The target was a phosphopantetheine-binding protein from Ruegeria, or possibly a single domain of that protein.

Target sequence: MEKRPTLETIRKDVLSFLDDVPDDHENLLDYGLNSIEFMTLVARWEAKGIRADFNSLARNPTMGAILSVLGDQLAAAGDLIDG

The site was a largely helical surface where the target's nonpolar L29, I36, F38, M39, F54 and A58 lay alongside the polar N34 and S35 and the charged D30 and R59. A 94-residue minibinder met this surface mainly through its third helix, with further contacts from its loops and fourth helix.

Starting binder sequence: SPRARRLRAVAEELRAELEEWRAENPDALSDEEVDLVADALDRVADRLAESPIPGLNPEDLLQFLLIGVENIAERPEESSVTVREFVEQVLDEV

Predicted structure:
């Protein structure tokens, strides 16, 4: 399996803690993502080489904001095909 | 312990930030809510120093608590929880 984090992978990571799929603007904490799970997601993405901006994500903890912030970082880094 | 002293210092800095934020947003939180949040910052700092969560940055969790409170206070009609409920949820997690 290639070590290539994608927006689909990020979306699936978030959804793995949830029973329902929230709209992109819905607050994830209202959908059952607790504080530890949020922090765990950020730590996982950082371990995969994504520089997650914690403050930006915490101020707007929505699927749309996560995909936007991390998508910009993935685009700036290009494809992370190897380590 | 050095970790406990460091996290208490972070909690003190965040309490000062809360007071500055409250001075600029005087109607966003009641006096009771400010006291509740200030107490929670200290209690979370003490718990994380005593029982660290592997792989998580405890300073970020303290900051997450304050940011979450500000989010709720700024748009209470868009939040499914009150400041008190959010604080209690964080304390229950640690």
């Amino acid at each position: 399996m290639e070590k290539r984090p994608t927006l689909e992978t990020i979306r699936k990571d978030v959804l793995s803690f949830l029973d329902d799929v929230p709209d992109d603007h819905e607050n994830l904490l209202d959908y059952g993502l607790n504080s530890i799970e949020f922090m765990t997601l950020v730590a996982r993405w950082e371990a995969k080489g994504i520089r997650a901006d914690f403050n930006s994500l915490a101020r707007n903890p929505t699927m749309g904001a996560i995909l936007s912030v991390l998508g910009d970082q993935l685009a700036a880094a290009g494809d992370l095909i190897d380590g | 312990s050095p970790r406990a002293r460091r996290l208490r210092a972070v909690a003190e800095e965040l309490r000062a930030e809360l007071e500055e934020w409250r001075a600029e947003n005087p109607d966003a939180l009641s006096d009771e809510e400010v006291d509740l949040v200030a107490d929670a910052l200290d209690r979370v700092a003490d718990r994380l120093a005593e029982s660290p969560i592997p792989g998580l940055n405890p300073e970020d969790l303290l900051q997450f608590l304050l940011i979450g409170v500000e989010n709720i206070a700024e748009r209470p009609e868009e939040s499914s929880v009150t400041v008190r409920e959010f604080v209690e949820q964080v304390l229950d997690e640690v």

All structures and changes in binding described here came from computation, not experiment. Each candidate carried a mutation in the binder and was compared with the template, the best design up to that point.

## Candidate 1: I67→K

I67→K was predicted to be strongly deleterious. In the template, I67 on the binder's third helix packed against target A58 and R59, whereas the lysine variant could not be placed on the target with confidence. Replacing a branched hydrocarbon with a flexible, charged side chain probably spoiled this packing, and repulsion from R59 may have added to the cost.

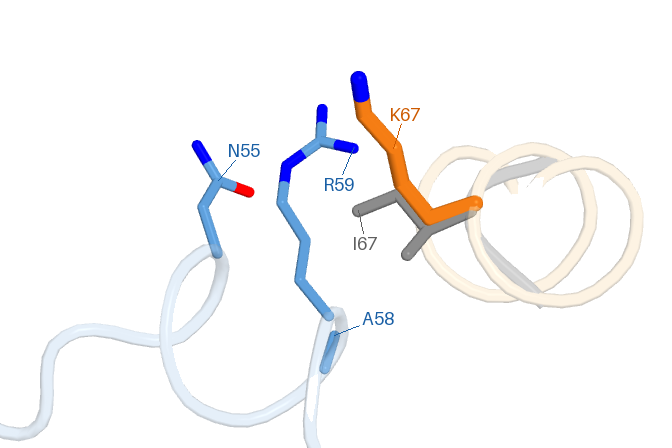
I67→K overlaid on the template's pose, with the old side chain in gray, the new one in orange and target N55, A58 and R59 in blue. Only one of the repeated predictions is pictured each time, with dashes for its possible hydrogen bonds; the text goes by what most predictions agree on, which may be fewer bonds.

## Candidate 2: F64→V

Computed binding went down with F64→V. The phenylalanine, also on the third helix, had lain against target L29, S35, F38, F54 and A58, and no reliable bound arrangement emerged with valine. Although still hydrophobic, valine was presumably too small to span this broad patch.

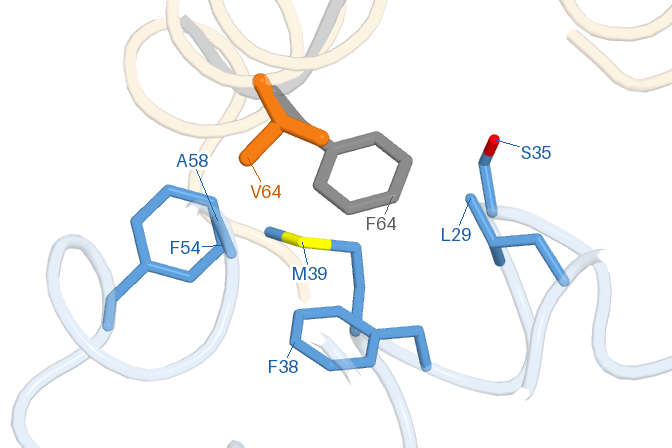
F64→V overlaid on the template's pose, among target L29, S35, F38, M39, F54 and A58.

## Candidate 3: D60→K

The D60→K candidate was predicted to bind more tightly. On the third helix, D60 had rested against target M39 and F54 without a charged partner. Lysine gave up the M39 contact, kept F54 and formed a salt bridge with target E46. Its long chain appeared well suited to lying along an aromatic ring while delivering a positive charge to the acid beyond. This candidate became the template.

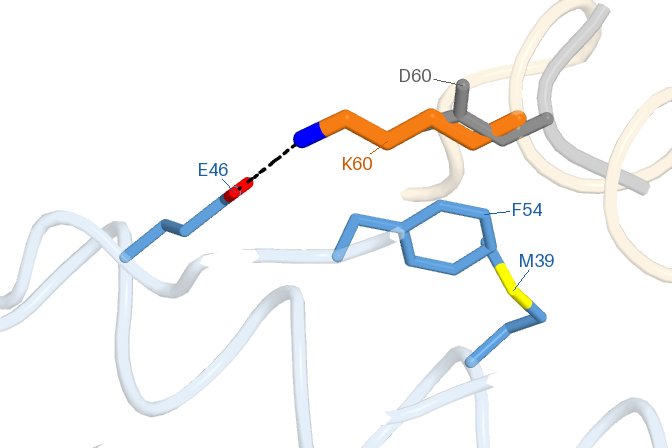
D60→K beside target M39, E46 and F54.

## Candidate 4: K60→T

With K60→T, computed binding fell sharply. The template's lysine had paired with target E46 and packed on F54, but the threonine variant had no dependable pose. Threonine could not supply the salt bridge, and its β-branched shape is a poor fit for helices. The latter may have mattered, since the original aspartate had supported a complex without that bridge.

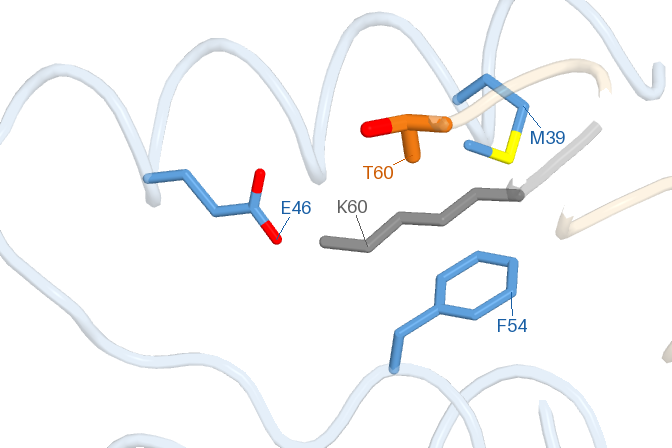
K60→T near target M39, E46 and F54.

## Candidate 5: K60→F

K60→F scored far below the template in predicted binding. The lysine's contacts with target E46 and F54 gave way to an uncertain placement of the binder. Phenylalanine might seem a natural neighbor for target M39 and F54, but it offered no charge to E46, and its rigid ring may have been too bulky here.

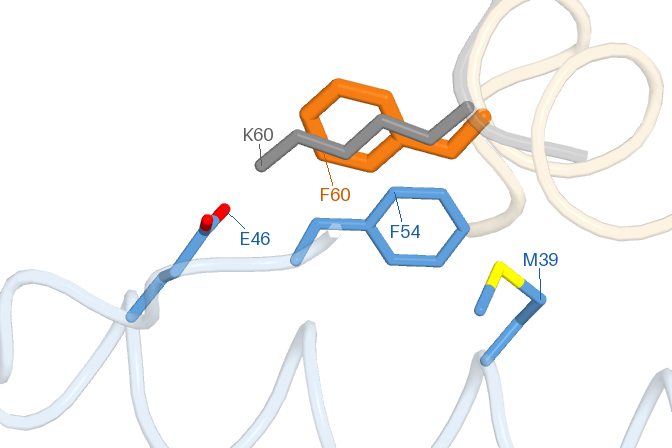
K60→F alongside target M39, E46 and F54.

## Candidate 6: E32→D

E32→D was predicted to be neutral. Neither side chain at this position on the binder's second helix made lasting contact with the target. Shortening an acid away from the interface, with its charge preserved, apparently mattered little, and the template was retained.

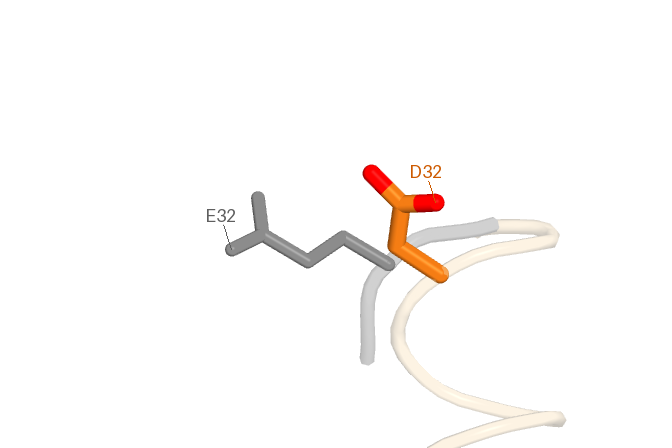
E32→D, with no target residue near enough to be drawn.

## Candidate 7: F64→L

The F64→L candidate was predicted to bind more weakly. Leucine retained the ring's contacts with target S35, F38, M39, F54 and A58 but no longer reached L29. Elsewhere, binder I53 settled against target I36, binder K60 met M39, and a hydrogen bond to target D30 passed from binder S80 to S79. Together with the valine result, this suggested that the patch needed the breadth of an aromatic ring as well as hydrophobicity.

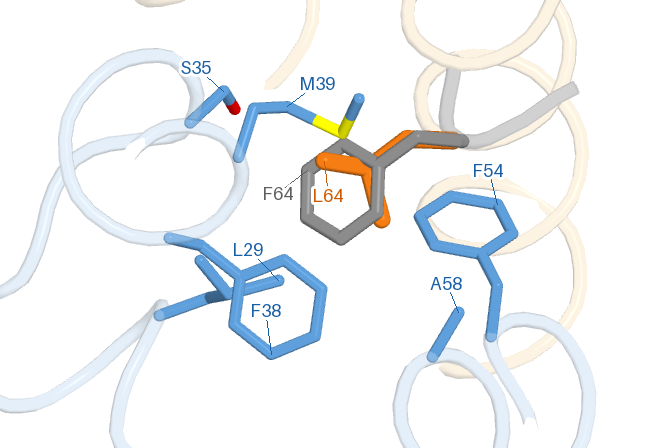
F64→L among target L29, S35, F38, M39, F54 and A58.

## Candidate 8: I53→W

I53→W was predicted to be highly deleterious. I53, in a binder loop, had only grazed target I36, yet the tryptophan variant yielded no trustworthy complex. So slight a contact did not explain the size of the drop, although the large indole may have crowded the interface or distorted the loop.

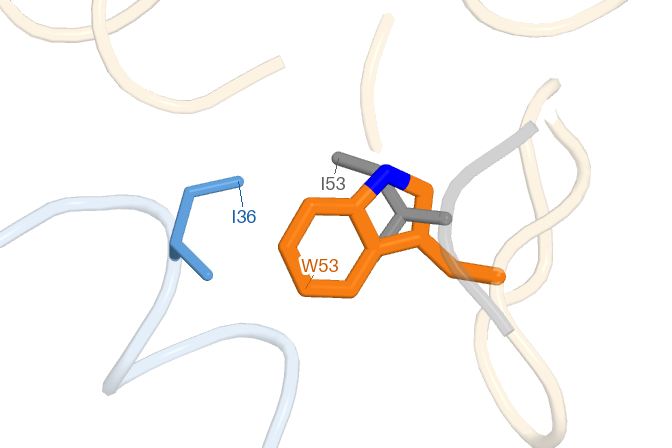
I53→W next to target I36.

## Candidate 9: S79→R

Computed binding went up with S79→R. The serine, in a binder loop, had scarcely reached target D30, whereas arginine packed against N27 and D30 and formed a salt bridge with the latter. Its length and charge seemed to match this acidic edge of the site. Binder E74 also gained a salt bridge with target R59, while binder N71 lost its hydrogen bond to the A58 backbone. The mutation joined K60 in the template.

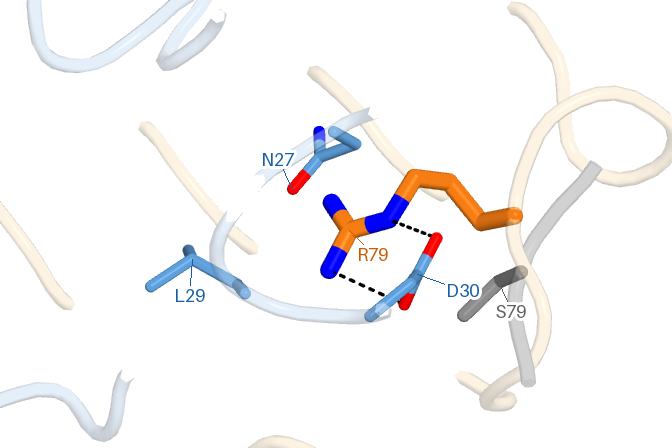
S79→R beside target N27, L29 and D30.

## Candidate 10: R79→Q

R79→Q scored below the template in computed binding. Glutamine hydrogen-bonded to target N27 but lacked the arginine's packing and its salt bridge with D30. Binder N71 regained its bond to the target A58 backbone and packed on R59, binder R75 bonded to the R59 backbone, and binder E74 lost its salt bridge. As neither serine nor glutamine matched arginine, positive charge probably counted for more at position 79 than polarity alone.

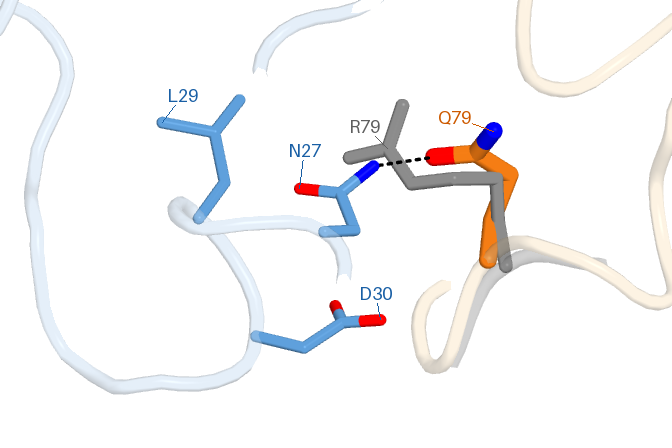
R79→Q near target N27, L29 and D30.

## Candidate 11: E93→S

The E93→S candidate was predicted to bind much more weakly. E93, on the binder's fourth helix, had packed against target N34, S35 and I36, hydrogen-bonding to the S35 side chain and the backbone of S35 and I36. Serine kept only the I36 packing, and the bridge between binder E74 and target R59 also disappeared. A carboxylate is a good acceptor for the free backbone amides at the start of a helix, a role that the short, neutral serine evidently could not fill.

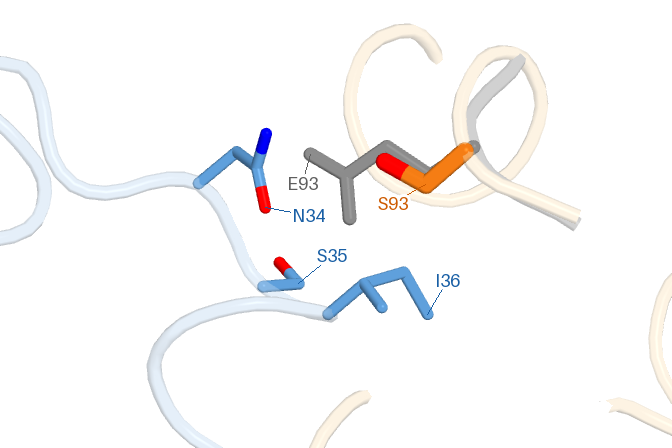
E93→S facing target N34, S35 and I36.

## Candidate 12: K60→A

K60→A lowered computed binding. Alanine still touched target F54, but the salt bridge with E46 was gone, as was that between binder E74 and target R59. Small and helix-friendly, alanine appeared to preserve the pose better than threonine or phenylalanine had, while forfeiting the benefit of lysine's charge.

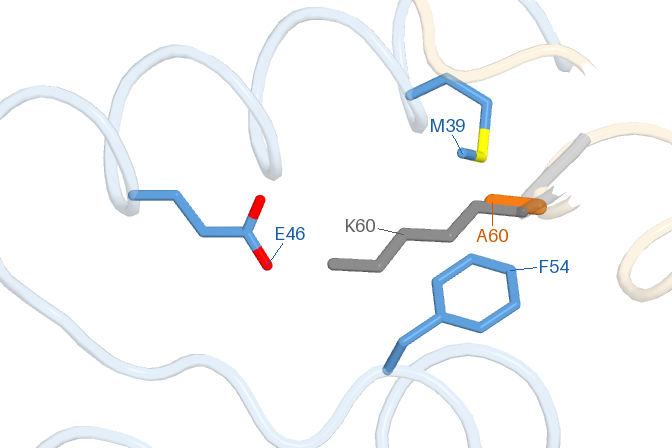
K60→A near target M39, E46 and F54.

## Candidate 13: Q63→W

Predicted binding was essentially unchanged by Q63→W. Glutamine and tryptophan alike only brushed target F54 from the binder's third helix. The added aromatic surface found no substantial packing, suggesting that this position had room to spare. The template kept Q63.

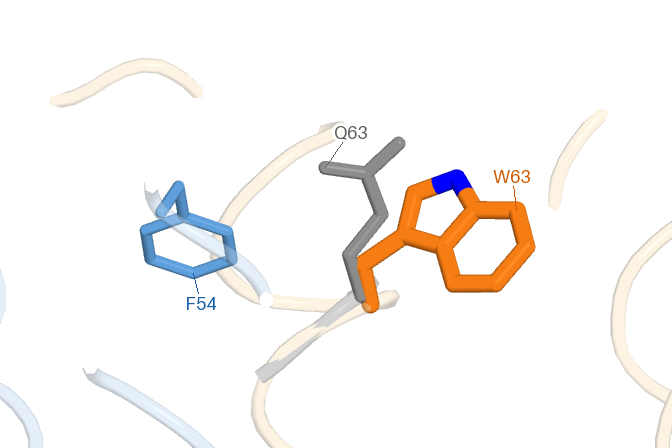
Q63→W beside target F54.

## Candidate 14: I67→E

Computed binding dropped steeply with I67→E. The isoleucine had packed on target N55, A58 and R59 in this template, and the glutamate variant's position on the target was unresolved. An acid might have been expected to pair with R59, but both charges had now fared badly here, pointing to lost nonpolar packing as the common cause.

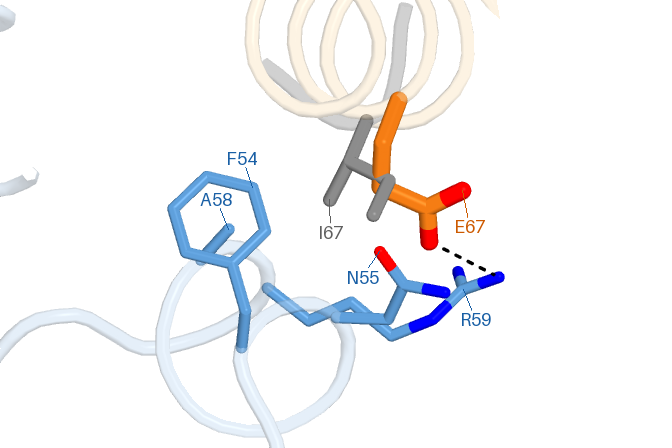
I67→E near target F54, N55, A58 and R59.

## Candidate 15: E93→L

E93→L was predicted to be severely deleterious. The glutamate had held target N34, S35 and I36 through packing and hydrogen bonds, and no convincing pose was found with leucine. Leucine offered comparable bulk but no hydrogen-bond acceptor. Read with the serine result, this implied that the position needed both reach and a polar tip.

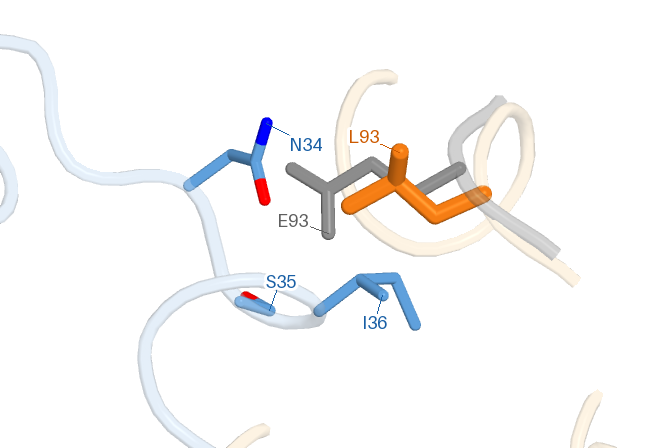
E93→L facing target N34, S35 and I36.

## Candidate 16: E74→H

The E74→H candidate was predicted to bind more weakly. E74, on the third helix, had formed a salt bridge with target R59, while histidine made no persistent contact. Binder L56 also parted from target I36 and binder I67 from N55, although binder N71 recovered its bond to the A58 backbone. The missing charge pair and the reduced packing may both have contributed.

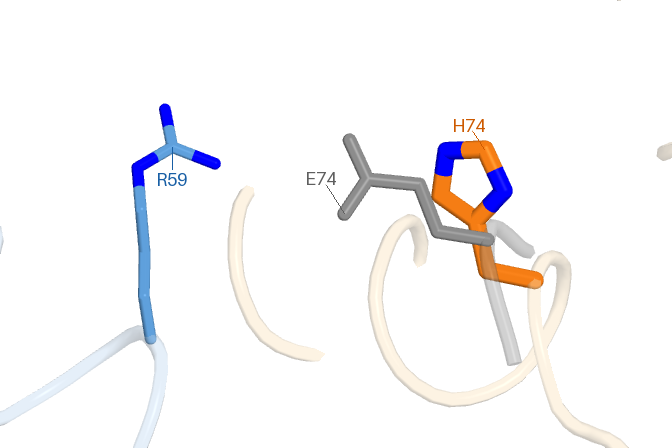
E74→H near target R59.

## Candidate 17: G68→Q

G68→Q was predicted to be strongly beneficial. Glycine, on the third helix, had made no stable contact, whereas glutamine packed against target L29 and hydrogen-bonded to the A58 backbone. Binder N71 also bonded to that backbone and packed on R59. Glutamine probably filled unused space, and it may have steadied the helix, since glycine has a low helical propensity. The bridge between binder E74 and target R59 was lost, suggesting that it was dispensable in this setting. The candidate became the template.

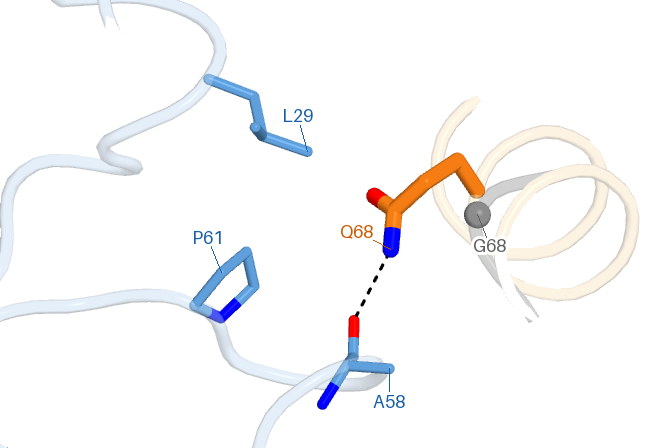
G68→Q among target L29, A58 and P61.

## Candidate 18: I67→D

With I67→D, predicted binding was far weaker. Isoleucine had packed on target A58 and R59, but aspartate maintained no contact. The disturbance spread along the helix: binder K60 and F64 left target F54, and binder L61 left M39, though binder I53 gained contact with I36. Like lysine and glutamate, aspartate seemed unable to replace a hydrophobic side chain here.

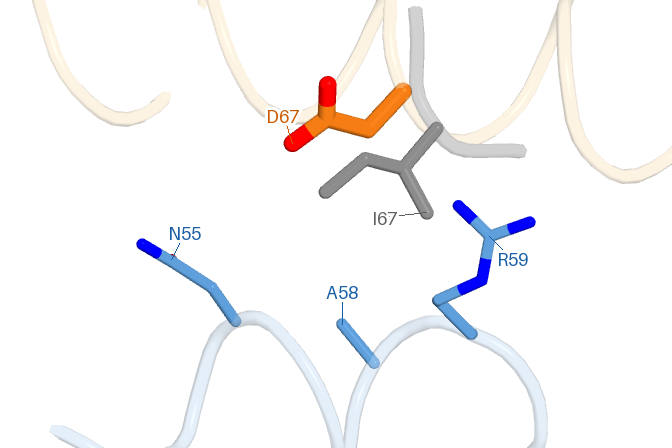
I67→D near target N55, A58 and R59.

## Final design and target preferences

The best design overall was candidate 17, carrying D60→K + G68→Q + S79→R. It was predicted to bind much more tightly than the starting design, and its interface was modelled with confidence.

Final binder sequence: SPRARRLRAVAEELRAELEEWRAENPDALSDEEVDLVADALDRVADRLAESPIPGLNPEKLLQFLLIQVENIAERPEERSVTVREFVEQVLDEV

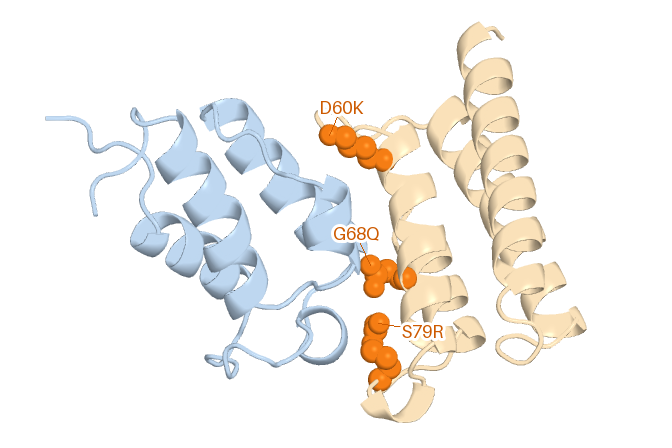
The whole final complex, with the target in pale blue, the binder in pale orange and the side chains altered by D60→K + G68→Q + S79→R as orange spheres.

The predictions favored a hydrophobic center on the binder's third helix. Position 64 did best with an aromatic ring spanning target L29, S35, F38, M39, F54 and A58, and position 67 with nonpolar isoleucine against A58 and R59. Beside them, glutamine at 68 combined packing on target L29 with a hydrogen bond to the A58 backbone.

Around this center, the predictions favored long, charged side chains with specific partners: lysine at 60 for target E46, arginine at 79 for target D30, and glutamate at 93 for the backbone of target S35 and I36. Other contacts persisted but were not tested by mutation, including binder L56 and L61 on target M39, binder E70 and N71 with R59, and binder S80 with D30.

The changes to avoid, by these predictions, were a smaller aliphatic residue at 64, a charge of either sign at 67, tryptophan at 53, histidine at 74, and neutral replacements at 60, 79 and, with particular consistency, 93.